# Reshaping a minibinder against a PTS EIIA type-2 domain-containing protein

The starting design was an 82-residue minibinder, modelled with its first helix and the preceding loop resting against a PTS EIIA type-2 domain-containing protein.

Target sequence: MLEKLLDKDRVILNLKSKNKDDVLRELLAALKLPEDKEKLVYEALKKRESIGSTGIGKGIAIPHTRSLVLDKVYLVVGRSKEGIDFDALDGKPVHLFFLLCAPPQDPGTTYLLTLGKIAHVARKLSKREDYMEIEDPDEFIKYLAKLEEEE

Starting binder: MKEKYIFKYDDGDMRFTLIYDTKKGKLTLKNPVPPKNNVEIMKGLVAAIGVKIAKKAGVDLKEFMKKIKEVLKYIDKKFRGV

Predicted starting complex, target first:
């Protein structure tokens, strides 16, 4: 499932951002949306984060939102070896980000199922560090697909 | 085939037990505790585990999605208020 939403251009293995707002912009830029749509989705992400951090702990965040300007489910994966201050619930830096953006309607439950698969994979990743050594985006996507199939 | 499929989830911040009773055809969510301010994450995981249960039980996924959606509505009522 996750592999179908990703390609090399939606995997950022060396995030340059140092703070919460910058990383949301950097992740979102990978979608290459028209500028007016990108701005609206960024504002929706900020509103969602203001309710409570999506930095779920143990180095992982799942920033997510729904927006009327989107036509399908979009996924971006980002990694920071140094970690980024994302106001995570456990007070620790975030090293791996799953940005999930979708339209408000979810007729196939695709958005929620994708979010659930991310949460499942994130739980496994919280116990591992081998993903930090992967430098090829296509290899990273295959790694995630293997974790999704496990258990 | 088993009479019940039981999945317990607990990561310290989020907890729930999802139970499918094959005799009654009923999917039940017990003792849910959502992660702080992230009810949608729990809903996503419940949906994904529900699909796994349908596959293991050998039931039609299209029909089983109705049961999953009922549980998701229950989560919304319980944690998003009315």
């Amino acid at each position: 499932m996750l592999e179908k939403l990703l390609d090399k251009d939606r995997v950022i293995l060396n995030l340059k951002s140092k703070n919460k707002d910058d990383v949301l912009r950097e992740l979102l830029a990978a979608l290459k949306l028209p500028e007016d749509k990108e701005k609206l989705v960024y504002e929706a992400l900020k509103k969602r984060e203001s309710i409570g951090s999506t930095g779920i702990g143990k180095g992982i965040a799942i920033p997510h939102t729904r927006s009327l300007v989107l036509d399908k489910v979009y996924l971006v994966v980002g990694r920071s070896k140094e970690g980024i201050d994302f106001d995570a619930l456990d007070g620790k830096p975030v090293h791996l980000f799953f940005l999930l953006c979708a339209p408000p309607q979810d007729p196939g439950t695709t958005y929620l199922l994708t979010l659930g698969k991310i949460a499942h994979v994130a739980r496994k990743l919280s116990k591992r560090e081998d993903y930090m050594e992967i430098e090829d985006p296509d290899e990273f996507i295959k790694y995630l697909a293997k974790l999704e199939e496990e258990e | 085939m088993k009479e019940k499929y039981i999945f317990k989830y607990d990561d310290g911040d989020m907890r729930f037990t999802l139970i499918y009773d094959t005799k009654k055809g009923k999917l039940t969510l017990k003792n849910p505790v959502p992660p702080k301010n992230n009810v949608e994450i729990m809903k996503g995981l419940v949906a994904a585990i529900g699909v796994k249960i349908a596959k293991k039980a050998g039931v039609d996924l299209k029909e089983f999605m109705k049961k999953i959606k009922e549980v998701l509505k229950y989560i919304d009522k319980k944690f998003r208020g009315v």

Every structure and effect described here came from a computed prediction, and none was confirmed by experiment.

Along the binder's first helix, I41 lay against target H64 and L115, K43 against target L112, and A48 against target G116, while K52 formed a salt bridge with target E151. In the loop, binder N37 and N38 both hydrogen-bonded to target R48. Binder Y9, on the first strand, reached target R123. Each new design was compared with the incumbent, the best design so far, and swaps always name binder residues.

## The helical face

The first design combined I41F and V51I, both in the first helix. I41 had rested on target H64 and L115, while V51 had only grazed target L113. Predicted affinity decreased sharply. F41 added contacts with target I56 and I62, and binder I51 settled on target L113, but binder Y9 and M65 lost their partners. The larger side chains may have gained local contact at the expense of the overall fit.

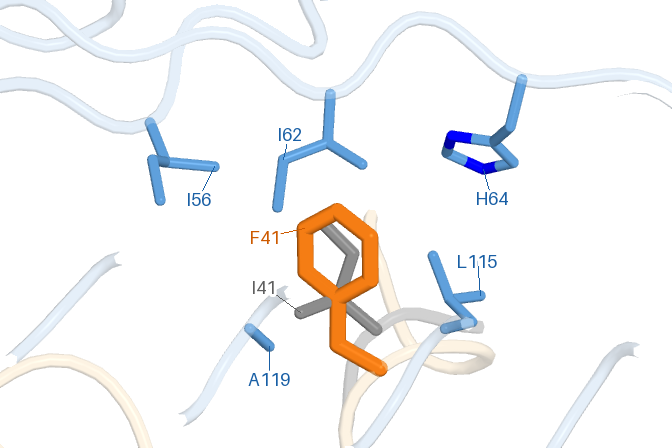
I41F beside target I56, I62, H64 and L115, with the old side chain in gray, the new one in orange and target residues in blue. These views use one predicted model apiece and draw its polar contacts as dashes; the discussion ignores those that don't recur across predictions.

I41M tried another side chain against target H64 and L115, while K43W replaced the lysine lying on target L112. This design ranked worse. M41 reached target I56 and I62 but left H64, and W43 made little contact with target L112. Either loss could have contributed.

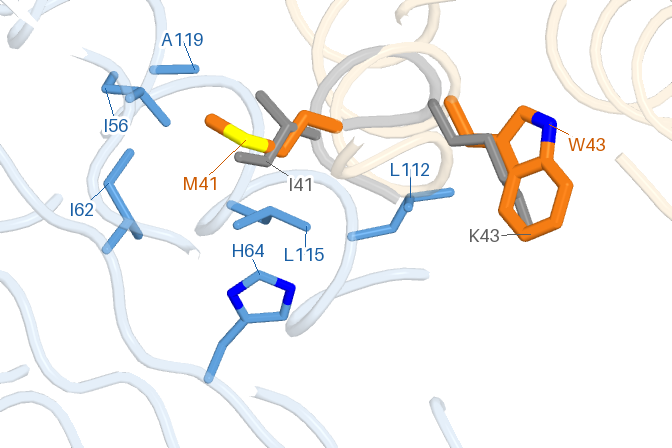
I41M and K43W among target I56, I62, H64, L112 and L115.

K43Y and A47Y placed tyrosines on successive helical turns, where K43 had met target L112 and A47 had brushed target L113. Computed binding went down steeply. Each ring lay against the corresponding leucine, but the binder shifted, losing its contacts with target G116 and R123 and the hydrogen bond from N38 to target R48. The two rings together probably needed more room than this face offered.

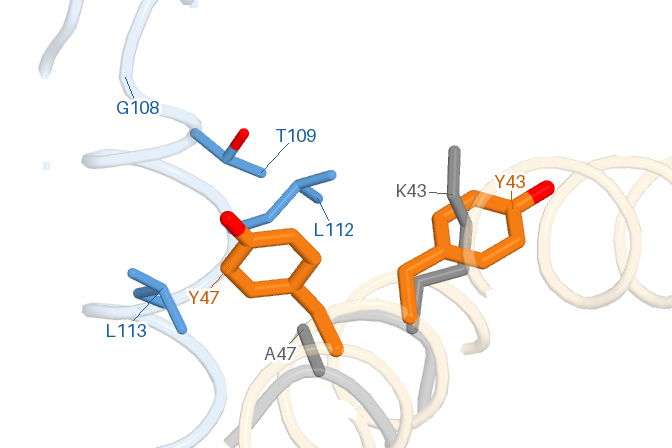
K43Y and A47Y near target T109, L112 and L113.

A47S made a smaller change at the light contact with target L113, and came with M65R in the second helix, where methionine had leaned on target T109. The predicted effect was strongly negative. S47 only skimmed target L112 and L113, while R65 hydrogen-bonded to target T109. Placing polar groups near this greasy surface may have cost more in lost hydration than the bond repaid.

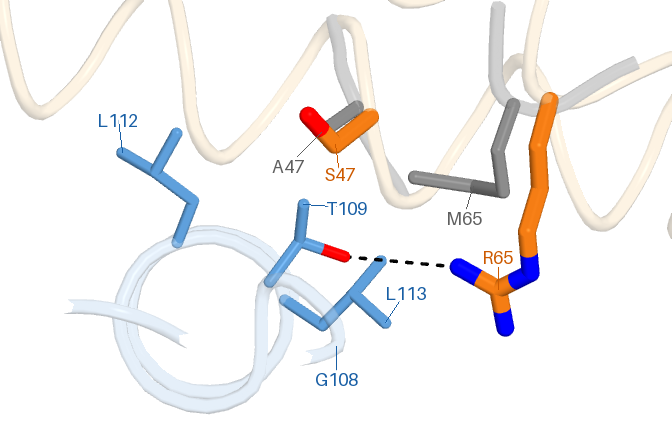
A47S and M65R alongside target T109, L112 and L113.

## The first strand and the loop

D11F changed a strand residue with no stable target contact, and N37Q lengthened a loop residue that touched target I51 and G52 and bonded to R48 through its backbone. Predicted affinity increased, and both swaps entered the new incumbent. F11 nestled among target I56, K58, A122, R123 and S126. Q37 traded contact with target I51 for a hydrogen bond to the S53 backbone. Elsewhere, binder Y9 bonded to the backbone of target A119, and binder K56 paired with target E151. Covering an unused patch with F11 was a plausible cause, though this design alone could not separate the swaps.

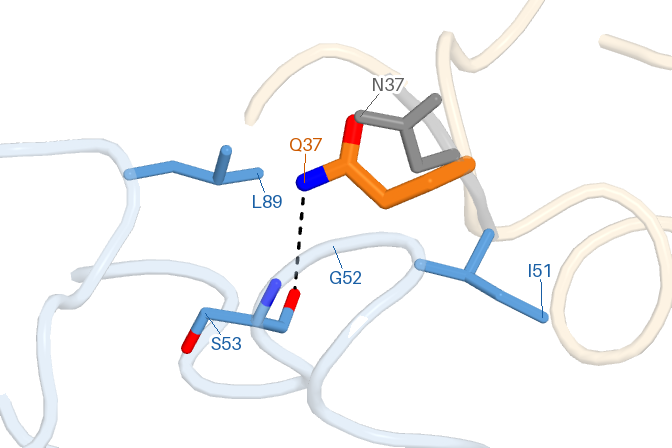
N37Q next to target I51, G52, S53 and L89.

Q37I removed the glutamine that bonded to target S53, and E40A shortened a helix residue lying on target L115. Computed binding was essentially unchanged, so the incumbent stayed. I37 kept the backbone bond to target R48 and touched I51 and G52, while A40 made only faint contacts. Binder N38 picked up a bond to target S53, perhaps compensating.

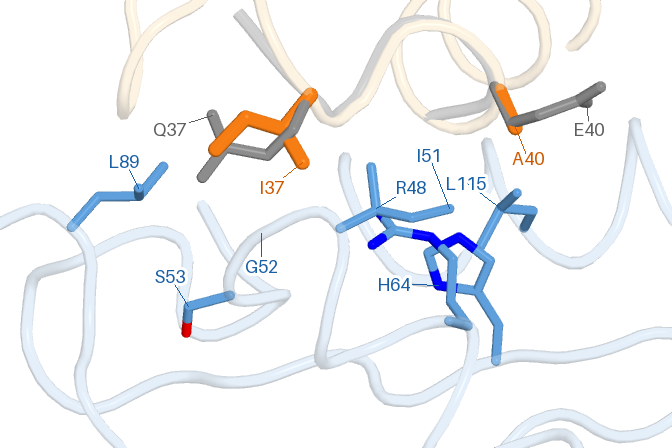
Q37I and E40A with target R48, I51, G52, S53 and L115.

K2P altered a residue with no lasting target contact, and D10E one that just reached target R123. The design ranked about level with the incumbent and was not kept. Neither new side chain engaged the target further, which probably explained the result. The bond from binder Q37 to target S53 vanished without evident cost.

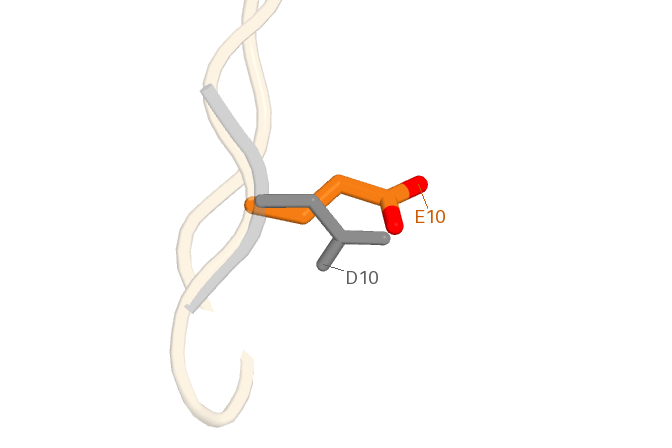
D10E, with no target residue close enough to be drawn.

F11D returned aspartate to the patch around target I56 and R123, while Q37E put a charge on the residue bonded to target S53. The pair was expected to hurt. D11 merely brushed target K58 and R123, and E37 retained target R48 and G52 but lost S53. Uncovering the patch seemed the likelier cause.

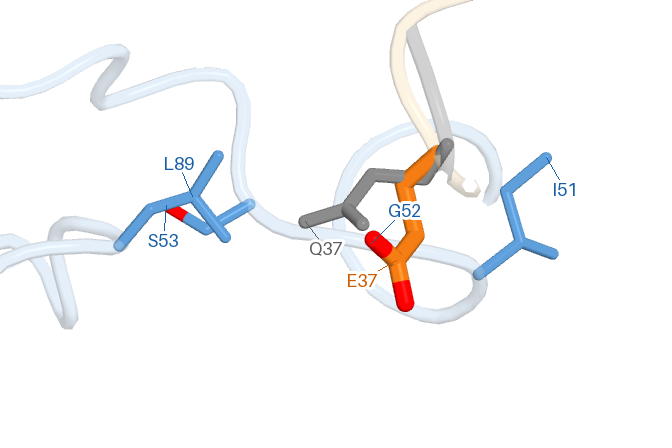
Q37E beside target I51, G52, S53 and L89.

Q37E was then paired with M14I, changing the same S53-bonded glutamine along with a second-strand residue that had no steady partner on the target. Predicted affinity hardly moved, and the incumbent remained. E37 again lacked the bond to target S53, and I14 stayed out of the interface. Since Q37E was tolerated here, the previous loss pointed to the removal of F11.

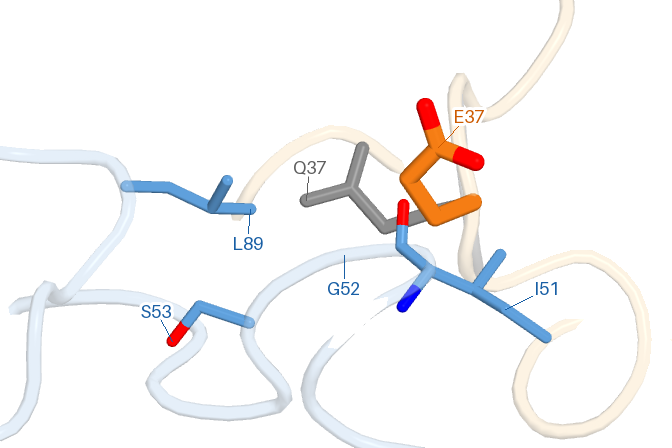
Q37E and the nearby target residues I51, G52 and S53.

## The middle of the first helix and its flanks

G44Y and A48L enlarged two small helix residues. G44 had lightly touched target L112 and G116, and binder A48 had sat against target G116 and K117. The design ranked far worse, and the binder could no longer be placed reliably. With no contacts to inspect, one could only infer that the bulk obstructed the close approach of the two helices.

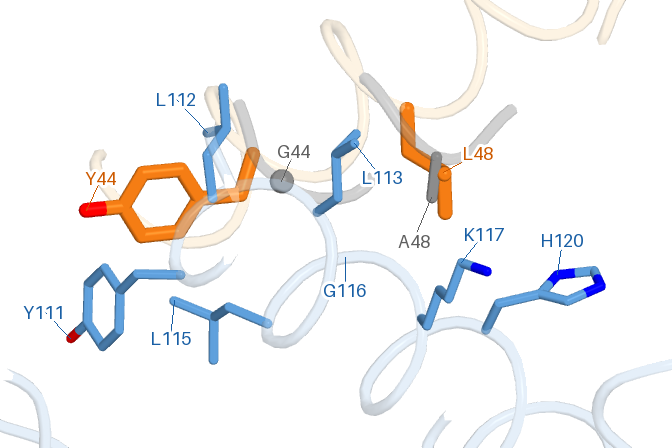
G44Y and A48L facing target L112, L113, G116 and K117.

Y9D replaced the tyrosine that lay on target R123 and bonded to the A119 backbone, while K69T changed a residue grazing target T109. Computed binding went down. D9 formed a salt bridge with target R123, but binder F11 lost target K58 and S126, and T69 found no partner. The charge pair apparently did not make up for the lost packing.

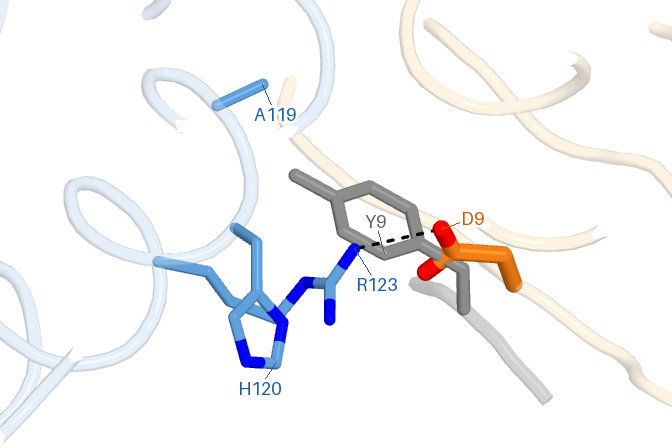
Y9D near target A119, H120 and R123.

F11W enlarged the ring on the patch around target I56 and R123, and N38Q extended the loop residue bonded to target R48. The predicted effect was negative. W11 touched the same residues as phenylalanine, while Q38 switched to the backbone of target S53. Binder Y9 and Q37 lost their bonds to target A119 and S53, suggesting small disturbances at both sites.

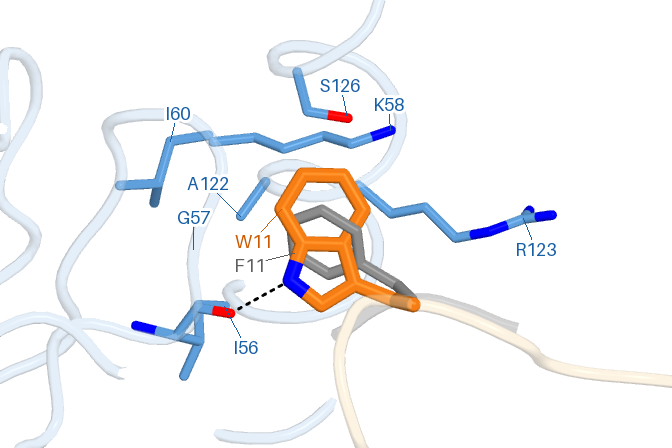
F11W among target I56, K58, A122, R123 and S126.

Q37Y changed the loop contact with target R48, G52 and S53, and G44Y again replaced the glycine facing target L112 and G116. Predicted affinity decreased greatly, and no dependable arrangement of the complex emerged. Both designs carrying G44Y had behaved this way, which implicated crowding at binder position 44, although that swap was never tested alone.

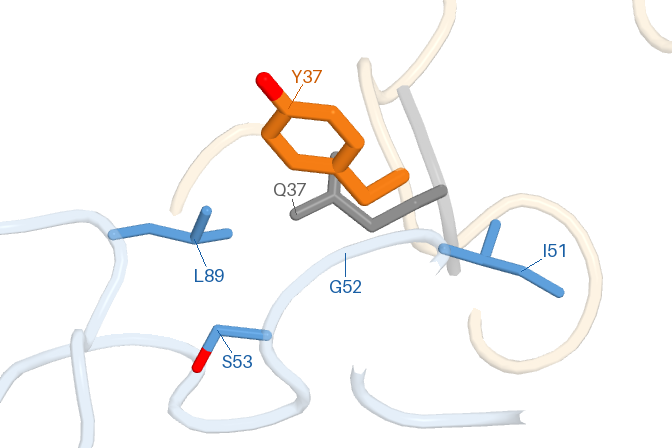
Q37Y alongside target I51, G52, S53 and L89.

Q37Y was also combined with N38I, replacing the amides that bonded to target S53 and R48, respectively. This design ranked worse. Y37 kept its backbone bond to target R48 and lay on I51 and G52, while I38 touched target I56 without hydrogen bonding. The loop may have needed a polar side chain. The complex still held together in the model, adding to the suspicion against G44Y.

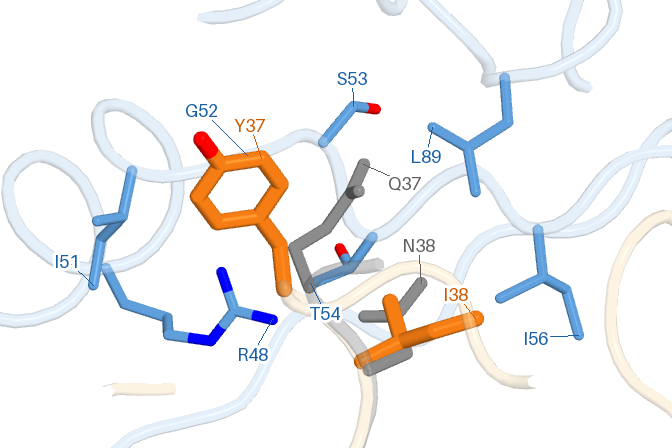
Q37Y and N38I with target R48, I51, G52, S53 and I56.

I41H put a polar ring where isoleucine had met target I62, H64 and L115, and L72M altered a slight second-helix contact with target L112. The swaps were expected to hurt badly. H41 kept target H64 and L115 but lost I62, while M72 remained peripheral. Together with the phenylalanine and methionine designs, this suggested that the site preferred both the shape and the nonpolar character of isoleucine.

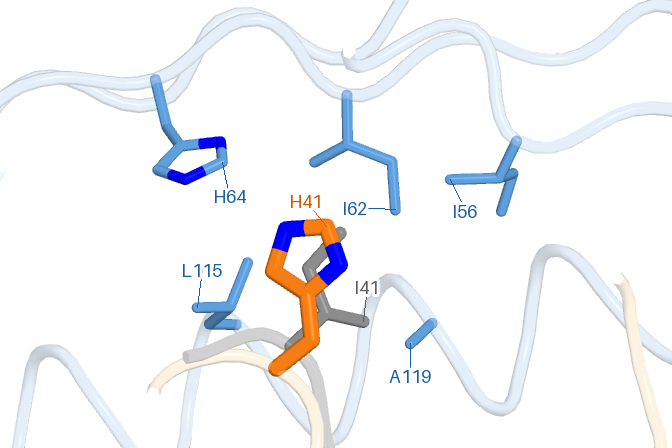
I41H among target I56, I62, H64 and L115.

## Around target I56 and along the facing helix

F11L trimmed the side chain covering the patch around target I56 and R123, and K56M removed the binder lysine paired with target E151. The predicted effect was about neutral, and neither swap was kept. L11 still touched target I56, K58 and R123, M56 scarcely reached target E151, and binder G12 gained a backbone hydrogen bond with target I56. A smaller hydrophobic residue seemed adequate, and the salt bridge dispensable.

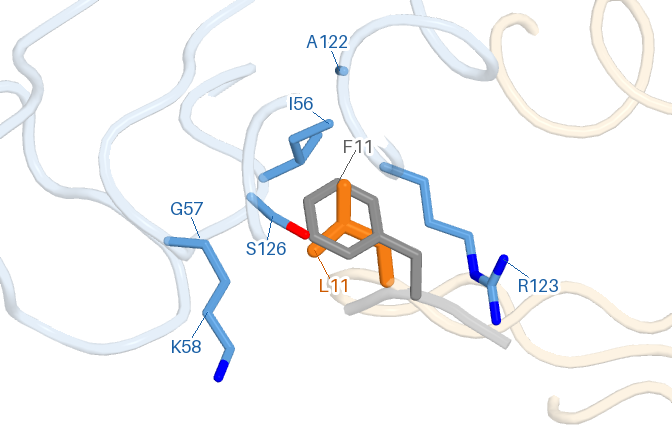
F11L beside target I56, K58, A122, R123 and S126.

N38D made the hydrogen-bond partner of target R48 acidic, while A48I enlarged the binder alanine on target G116 and K117. Computed binding went down. D38 formed a salt bridge with target R48, and binder I48 spread onto target L113 and H120. However, the bonds from binder Q37 to target R48, Y9 to target A119 and K56 to target E151 disappeared. Extra bulk between the helices may have displaced them.

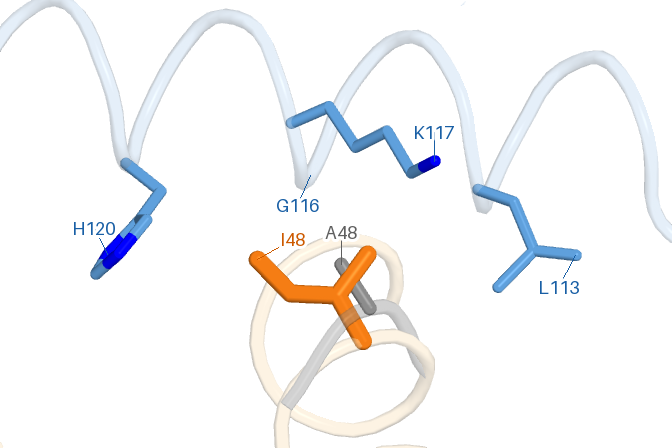
A48I facing target L113, G116, K117 and H120.

Y9E and F11V replaced two rings that lay on target R123, with Y9 also bonding to target A119 and F11 covering the adjacent patch. Predicted affinity stayed about the same, leaving the incumbent in place. E9 formed a salt bridge with target R123, and V11 retained only that arginine as a partner. Binder E40 and M65 gained packing elsewhere, but the contacts did not clearly explain why this design fared better than the one carrying Y9D.

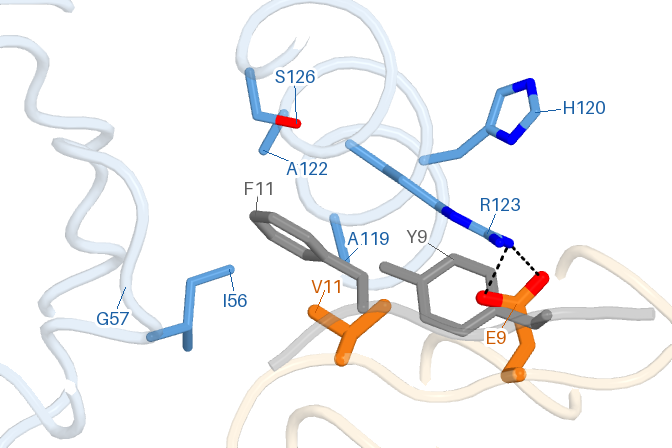
Y9E and F11V near target I56, A119, H120 and R123.

N38H replaced the asparagine bonded to target R48, and A47T enlarged the alanine that brushed target L113. The design ranked better and became the incumbent. H38 bonded to the backbone of target S53 while lying against I56 and L89, and T47 fitted against target L112 and L113. Histidine combined the hydrogen bond seen with Q38 and the packing seen with I38. Threonine offered a methyl group that serine lacked, without tyrosine's bulk. Either or both could have produced the gain.

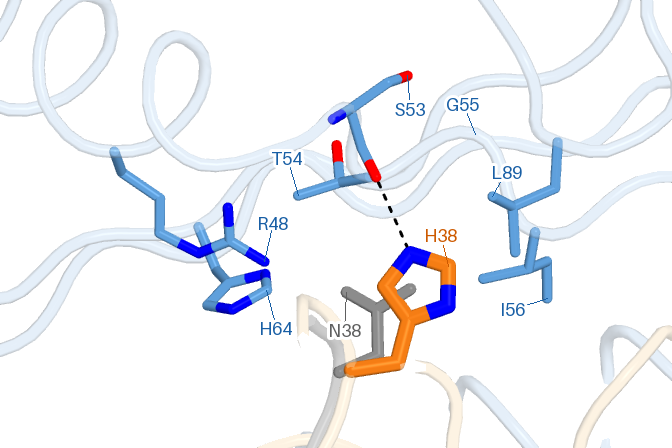
N38H among target R48, S53, I56 and L89.

## The whole interface

The best design carried D11F, N37Q, N38H and A47T. It ranked far better than the start, and its interface was predicted with confidence.

Final binder: MKEKYIFKYDFGDMRFTLIYDTKKGKLTLKNPVPPKQHVEIMKGLVTAIGVKIAKKAGVDLKEFMKKIKEVLKYIDKKFRGV

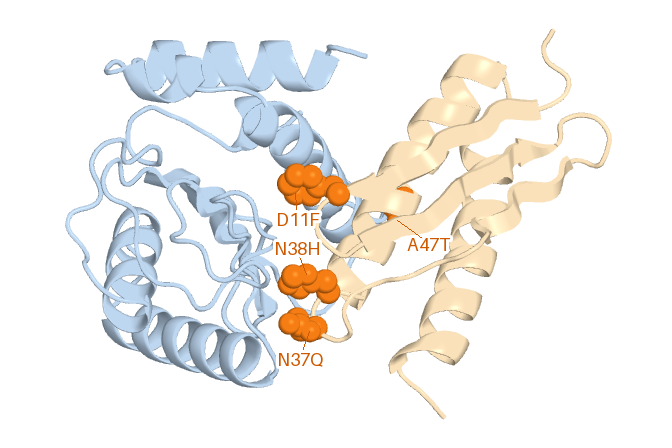
The final complex, with the target in pale blue, the binder in pale orange and the side chains changed by D11F, N37Q, N38H and A47T as orange spheres.

Because swaps came in pairs, the preferences of single positions remained inferences. The predictions favored a closely fitting first helix: isoleucine at binder position 41 against target H64 and L115, glycine at 44 and alanine at 48 opposite target G116, and a modest side chain such as threonine at 47 against target L112 and L113. Binder L45 extended this surface over target G116, A119 and H120.

On the strand, they favored a hydrophobic residue at binder position 11 on the patch around target I56 and R123, with phenylalanine retained and leucine or valine tolerated. Binder position 9 accepted tyrosine or glutamate beside target R123. In the loop, binder position 37 tolerated several side chains, probably because it held target R48 through its backbone, while position 38 did best with histidine, which could both pack and hydrogen-bond.

The predictions argued against bulk at binder positions 44 and 48, paired aromatic rings at 43 and 47, aspartate at 9 or 11, and replacing I41. They also gave no reason to accept a new salt bridge or extra local contact at the price of the surrounding fit.